Scientist: The target is a chemotaxis signal transduction protein from Halapricum desulfuricans, possibly just one domain of it.

Target sequence: MTQAGPSAAVLTFTLGEEWCCVEISRIRGVVKHESVTPTSEGPPQVVGTMEYRGEETPVVDPGSVIKAADSQDADHVIIFEQEGQQVGWLVDRAHEVTTVPDPEVDPVTDNEYVHGVIGERLWVEPRRVNDVITDTGS

Starting binder: NPQFYKLYKKLKKFNKELQLLFEQFMKKVEKAIEKGNVEEFTEAFGEFMNEFFKEMLKNGDDDNEDGIEFLKDMYKLYKKMLKILKNQ

Predicted starting complex, target first:
């Protein structure tokens, strides 16, 4: 059993039947999926685009990158910003925010997109997921 | 506490039920600090932040940006006060 790090506040979300979380410090917004314009052009991870805060924002299916369950009935988009670029994640549902004062992080091997497991939730590293768009889309 | 009143003012633009929940939250935090109880302190913040998030999602797209920023402000306050409480 591995413990790590200082306290965290995480947003819990689902991808199919998979429960995931991400630190709230990494997100810029949570919006309904209906603002997404679908596209079949470009990299397979990009499922559409949307306008967020005046910027055209690529929307990706993070399940396809993490190799978790597919997003089938998406309700929300989680917006990230990194290095001046916005990326949206199409997720089935954003559920809750929790504080985790001394997280017990169970290790995960062979998945570079996940820090570990906290309370049966995959703790995702959004930078690595979002980097796939720039690396594979070129 | 001036940081709580600053957050309370921001909260007023969201809805009245959240204002009542915030007042209950402040009382729980005050009691936890008086006891020096880190677990009750953390629980009070987590419970309110989660209730805020749930109400934010009910109101749709208009509250997403300001709501997430409010949660980040709440978490910053939590970390600051937690450090003080643990170092007492």

Colleague: All the structures here, and all the verdicts on whether a mutation helps or harms binding, are computed rather than measured.

Scientist: What happens with the binder's Leu57 to Ile, in helix 3, plus Leu71 to Trp, in helix 4?

Colleague: That mutant ranks far worse than the starting design, which remains the incumbent. The leucines lie against the target's Val30 and Ile24, respectively. The mutant cannot be placed reliably on the target, so its contacts offer no explanation. Tryptophan may be too bulky, but isoleucine's different branching could also matter.

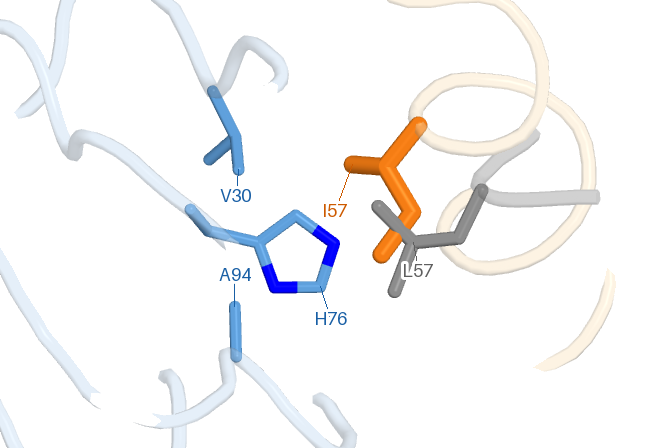
Leu57 to Ile near target Val30, His76 and Ala94, with the old side chain gray, the new one orange and target residues blue. These views use one predicted model apiece and draw its polar contacts as dashes; the discussion ignores those that don't recur across predictions.

Scientist: And Asn64 to Thr, in the loop before helix 4, with Tyr75 to Phe, within that helix?

Colleague: This is a better predicted binder, and it becomes the incumbent. Thr64 preserves asparagine's contacts with target Val30 and Tyr52 and adds a hydrogen bond to Val30's backbone. Phe75 gives up tyrosine's hydrogen bonds to the backbone of target Ser7 and Ala8, but nestles against both, along with Ala9 and Thr99. A short polar side chain and a nonpolar ring plausibly suit these two spots, though their contributions can't be separated.

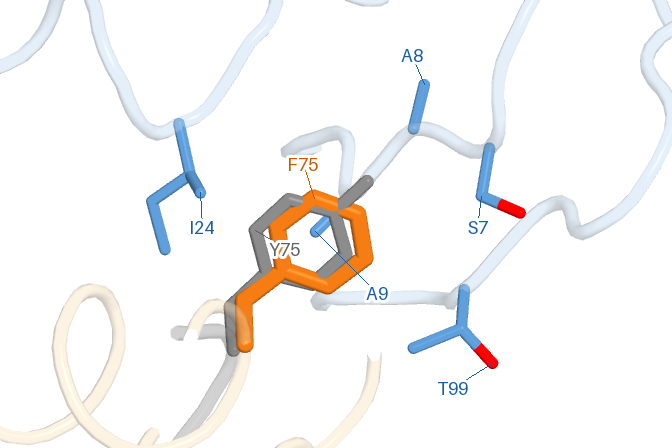
Tyr75 to Phe among target Ser7, Ala8, Ala9 and Thr99.

Scientist: What about Phe53 to Tyr, in helix 3, and Ile68 to Leu, in helix 4?

Colleague: The ranking is about the same, so neither is kept. Tyr53 stays against target Leu11, Glu96 and Val97, losing His95 but gaining a hydrogen bond to Ala94's backbone. Leu68 holds target Ile27 and Gly29 but lets go of Arg28. Both sites seem to accept a close chemical relative.

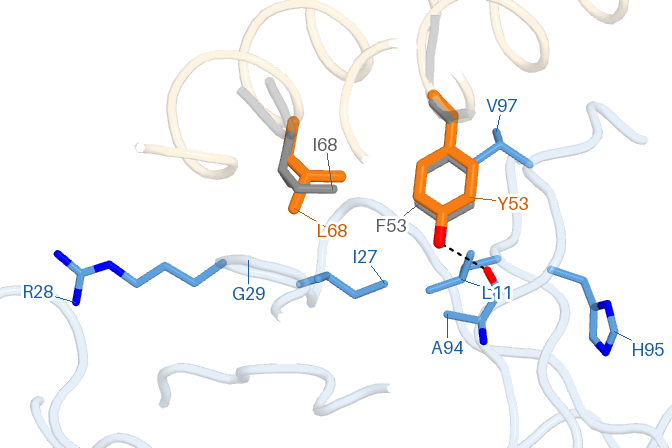
Phe53 to Tyr and Ile68 to Leu, with target Leu11, Ile27, Arg28, Gly29, Ala94 and Val97.

Scientist: Does Leu20 to Lys, in helix 2, make a difference?

Colleague: Predicted binding is essentially unchanged, and the incumbent stays. Neither side chain makes lasting contact with the target, which probably explains why adding a charge matters so little.

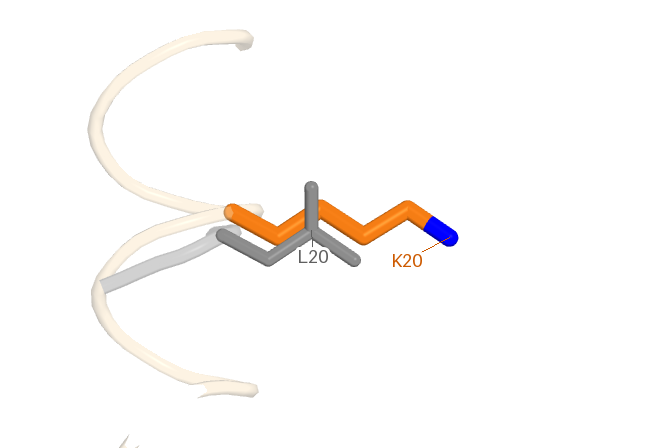
Leu20 to Lys, with no target residue close enough to draw.

Scientist: How do Lys72 to Tyr and Phe75 to Trp fare, both in helix 4?

Colleague: They are predicted to weaken binding, and both are dropped. Tyr72 still touches target Ser25 but lacks lysine's hydrogen bond to the backbone of target Ile27, perhaps because a rigid ring cannot reach as a flexible chain does. Trp75 meets the same target residues as phenylalanine, so its bulk finds no new partner. Either could be responsible.

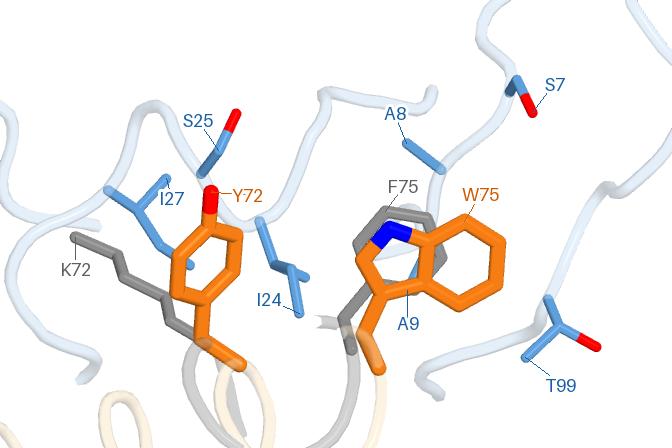
Lys72 to Tyr and Phe75 to Trp, with target Ser7, Ala8, Ala9, Ser25, Ile27 and Thr99.

Scientist: What of Asp61 to His, in the loop, with Leu71 to Val?

Colleague: The mutant ranks worse and is set aside. Histidine loses aspartate's faint contact with target Val31, while valine, like leucine, only grazes target Ile24 and Val97. Elsewhere, binder Phe53 parts from target Ala94, and binder Ile68 trades target Arg28 for Ile24. The mutations may shift how the binder sits, but their own contacts explain little.

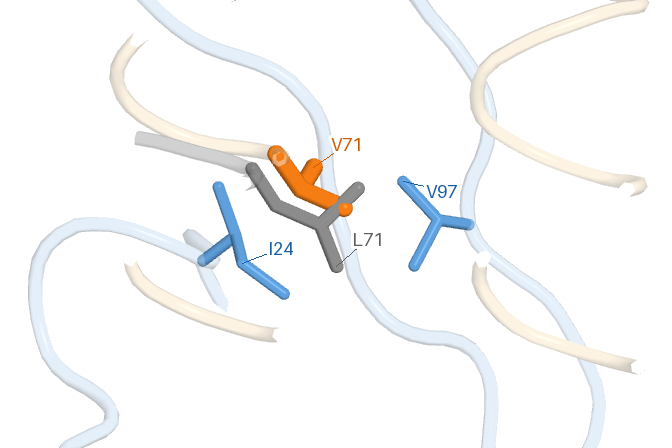
Leu71 to Val beside target Ile24 and Val97.

Scientist: Suppose we combine Ile68 to Gln with Phe75 to Tyr?

Colleague: That gives a far poorer predicted binder, so the incumbent stands. No dependable bound arrangement emerges. The starting design accommodates Tyr75, which makes glutamine the likelier cause, though it is not tested alone. Ile68 covers the target's Ile27, Arg28 and Gly29, and burying a polar amide there could be costly.

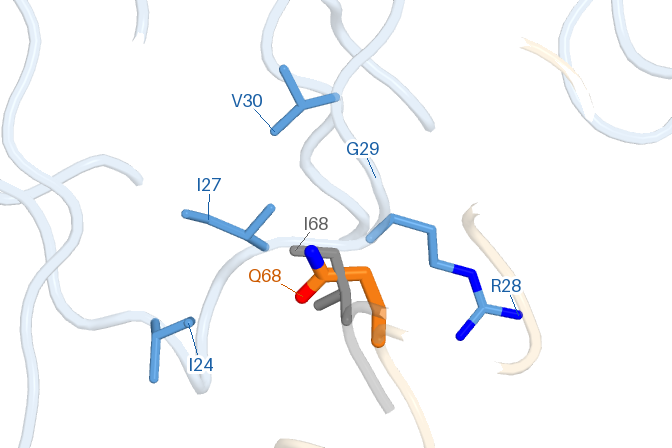
Ile68 to Gln near target Ile24, Ile27, Arg28, Gly29 and Val30.

Scientist: And Asp62 to Glu, in the loop, plus Leu82 to Arg, toward the end of helix 4?

Colleague: They rank about level with the incumbent and are not adopted. Position 62 exchanges a hydrogen bond from its backbone to target Arg53 for glancing contact with Val30 and Val31. Leu82 only brushes target Ser7, whereas arginine hydrogen-bonds to it and forms a salt bridge with target Asp102. Such exposed interactions compete with water and may add little, or the two changes may cancel.

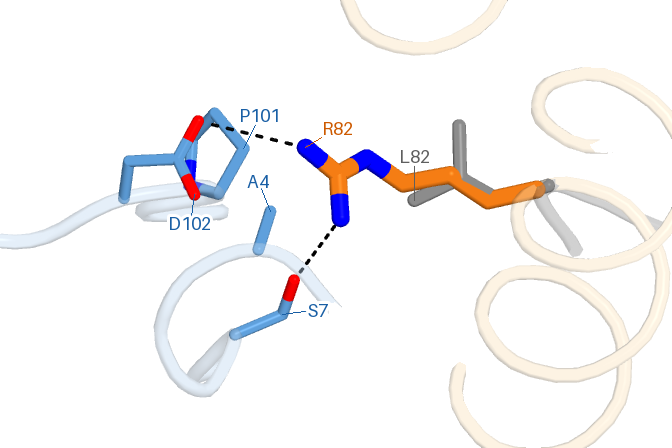
Leu82 to Arg near target Ser7, Pro101 and Asp102.

Scientist: What does Phe53 to Tyr do alongside Leu57 to Ala?

Colleague: Predicted binding holds roughly steady, and the incumbent is retained. Tyr53 keeps most of phenylalanine's target neighbors, though not Ala94, and the small alanine no longer reaches target Val30. Binder Asn50 loses its hydrogen bond to target Val97's backbone, while binder Lys54 gains a salt bridge to target Glu96, which may compensate. Leucine appears dispensable at 57 in this combination.

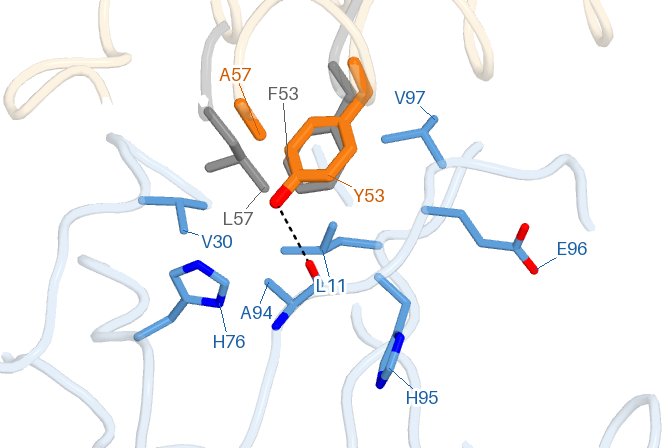
Phe53 to Tyr and Leu57 to Ala, with target Leu11, Val30, Ala94, Glu96 and Val97.

Scientist: How about Asp61 to Phe, Asp62 to Gln and Lys72 to Arg together?

Colleague: This mutant ranks worse, so none carries forward. Phe61 spreads over target Val30, Val31, Lys32 and His76, and Arg72 keeps lysine's contacts while adding target Ile24. Gln62, however, loses the bond to target Arg53. Removing two negative charges near a positively charged part of the target might outweigh the added contact.

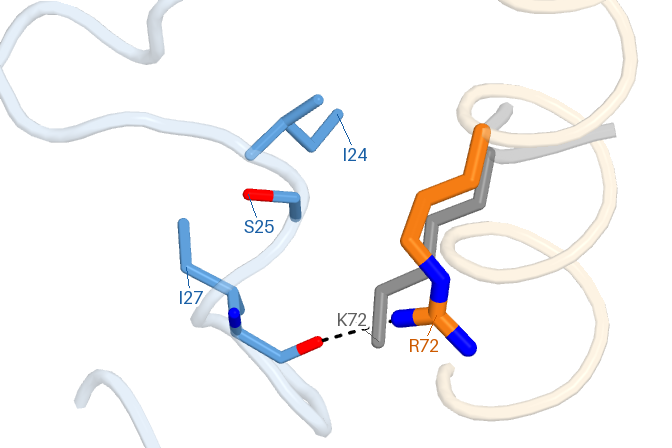
Lys72 to Arg beside target Ile24, Ser25 and Ile27.

Scientist: What about Ile68 to Met alone?

Colleague: It is predicted to strengthen binding, and this mutant takes over as incumbent. Methionine retains target Ile27, Arg28 and Gly29 and also reaches Ile24. Its longer, flexible, nonpolar chain probably fills the site more fully than isoleucine or leucine, without glutamine's polarity. The gain comes despite the loss of a hydrogen bond between binder Glu65's backbone and target Tyr52.

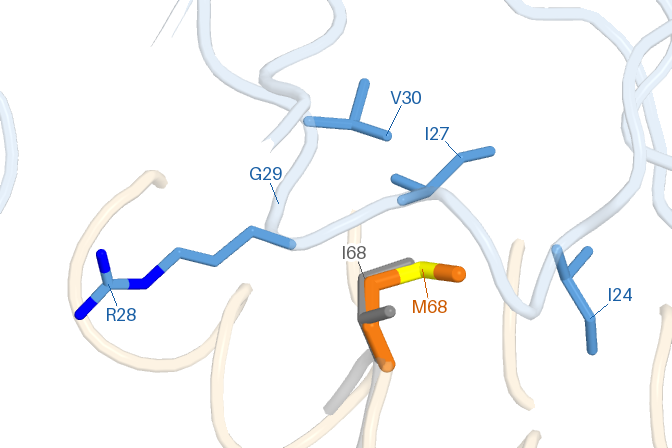
Ile68 to Met among target Ile24, Ile27, Arg28 and Gly29.

Scientist: And Asn50 to Leu with Leu57 to Tyr, both in helix 3?

Colleague: The pair ranks far worse and is discarded. Leu50 still touches target Glu96, but its side chain cannot make asparagine's hydrogen bond to Val97's backbone. Tyr57 leaves target Val30 and hydrogen-bonds to His76. Binder Met49, Thr64 and Met68 also lose contact with target Val97, Val30 and Arg28, respectively. The Asn50 bond disappears without a net penalty in the Ala57 mutant, so the wider disturbance, perhaps from tyrosine's bulk, may matter more.

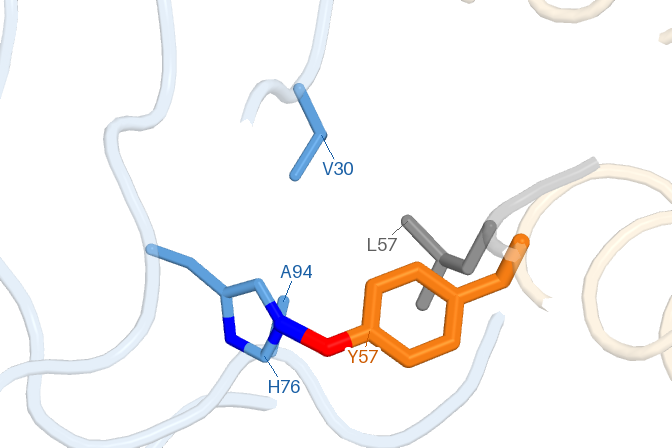
Leu57 to Tyr near target Val30, His76 and Ala94.

Scientist: What comes of Asp62 to Pro, with Glu65 to Ser and Lys86 to Gln at opposite ends of helix 4?

Colleague: The result is a better predicted binder and the new incumbent. Glu65's salt bridges to target Arg28 and Arg53 give way to Ser65's hydrogen bonds with Arg28's backbone and with Tyr52. Position 62 shifts its light contact from target Arg53 to Val31 and Tyr52, and Gln86 gives up lysine's salt bridge to target Asp102. Binder Asp63 now engages target Tyr52 and Arg53, and binder Phe53 reaches target Val30. Small serine may allow a closer approach while proline steadies the loop, but none can be credited individually.

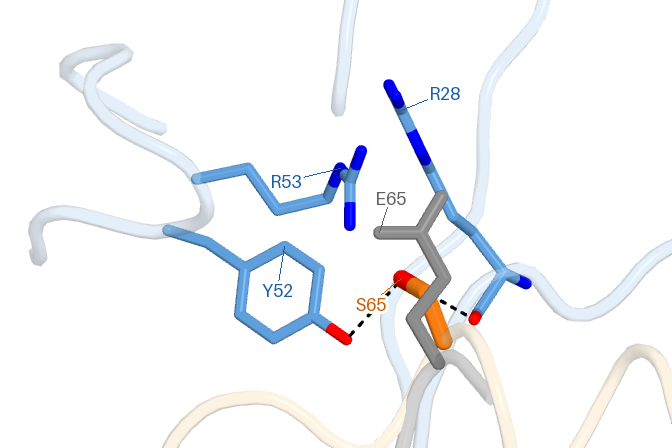
Glu65 to Ser beside target Arg28, Tyr52 and Arg53.

Scientist: What about Glu51 to Asp and Lys58 to Arg, in helix 3, with Tyr78 to Phe, in helix 4?

Colleague: The ranking hardly moves, and the incumbent stays. Position 51 has no stable target partner either way, and 58 only skims target Lys32. Phe78 loses tyrosine's marginal contact with target Ser7 but still grazes Pro101. These are conservative swaps at the fringe, with seemingly little at stake.

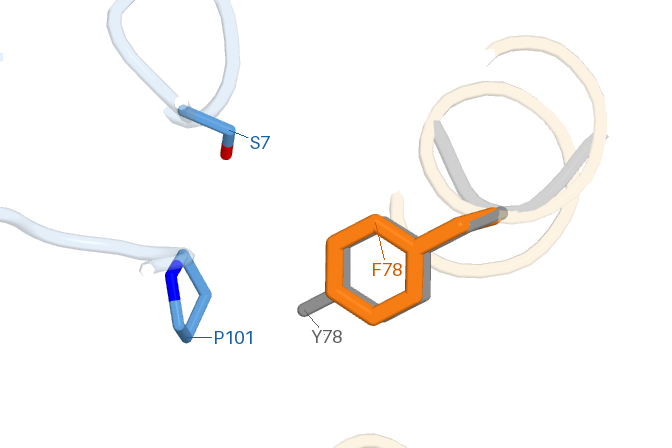
Tyr78 to Phe near target Ser7 and Pro101.

Scientist: And Thr42 to Ile plus Met49 to Leu, in helix 3?

Colleague: Predicted binding is comparable, so neither is taken up. Ile42 loses threonine's contact with target Pro101, and the shorter Leu49 only brushes target Val97 and Thr99, where methionine rests firmly. Those contacts appear to be secondary.

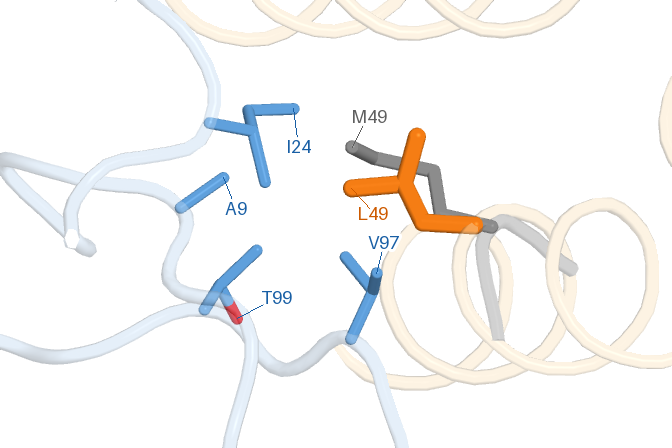
Met49 to Leu near target Ala9, Ile24, Val97 and Thr99.

Scientist: How does Lys6 to Ser, in helix 1, fare?

Colleague: It ranks about the same and is not kept. Both residues stay clear of the target, so there is no evident interaction to gain or lose.

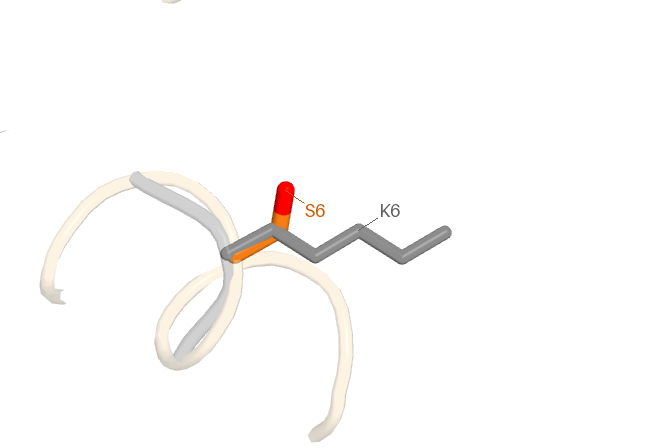
Lys6 to Ser, with no target residue near enough to show.

Scientist: What about Glu47 to Lys, in helix 3, with Asp61 to Leu?

Colleague: They are predicted to weaken binding, and the incumbent remains. Position 47 is away from the target before and after, and Leu61 loses the slight contact with target Val31. Binder Phe53 separates from target Val30, while binder Thr64 and Ser65 lose hydrogen bonds to target Tyr52 and Arg28's backbone, respectively. Every mutant replacing Asp61 ranks worse, suggesting that it supports the loop's shape or charge, although it is never changed alone.

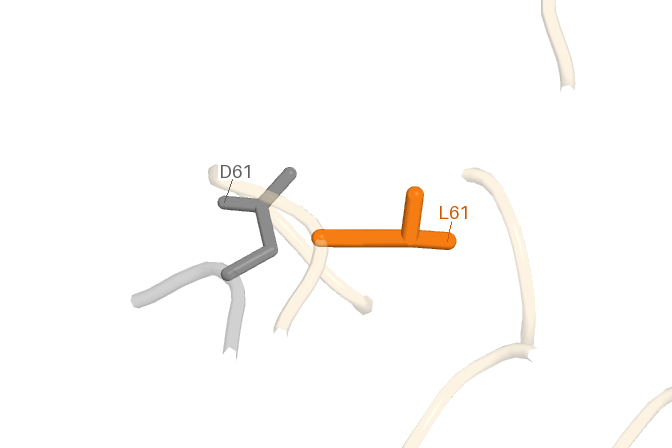
Asp61 to Leu, with no target residue within drawing range.

Scientist: Which design is best overall?

Colleague: The one carrying Asp62 to Pro, Asn64 to Thr, Glu65 to Ser, Ile68 to Met, Tyr75 to Phe and Lys86 to Gln. It ranks far better than the start, and its interface is predicted with confidence.

Final binder: NPQFYKLYKKLKKFNKELQLLFEQFMKKVEKAIEKGNVEEFTEAFGEFMNEFFKEMLKNGDPDTSDGMEFLKDMFKLYKKMLKILQNQ

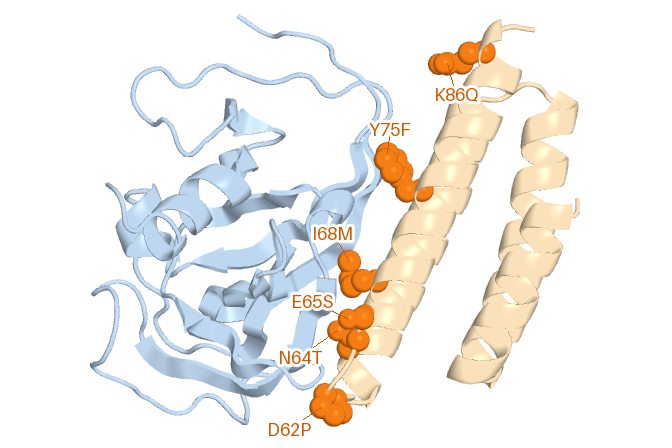
The final complex, with the target pale blue, the binder pale orange and side chains that differ from the start as orange spheres.

Scientist: So what does this target want from a binder?

Colleague: The predictions favor nonpolar side chains at three binder positions: methionine at 68, across target Ile24 and Ile27 through Gly29; phenylalanine at 75, against Ser7 through Ala9 and Thr99; and phenylalanine or tyrosine at 53, by Leu11 and Val97. Methionine has the clearest support, being the only gain from a lone mutation.

They also favor polar groups that meet the target's backbone: binder Thr64 at Val30, Ser65 at Arg28, Lys72 at Ile27 and, less critically, Asn50 at Val97. Binder Asp63, Thr64 and Ser65 together engage target Tyr52, following Pro62 in the loop.

The changes to avoid, all inferred from combined mutations, are a polar side chain at 68, bulky rings at 57, 71 or 72, and replacing Asp61. Extra contacts or salt bridges do not by themselves ensure stronger predicted binding.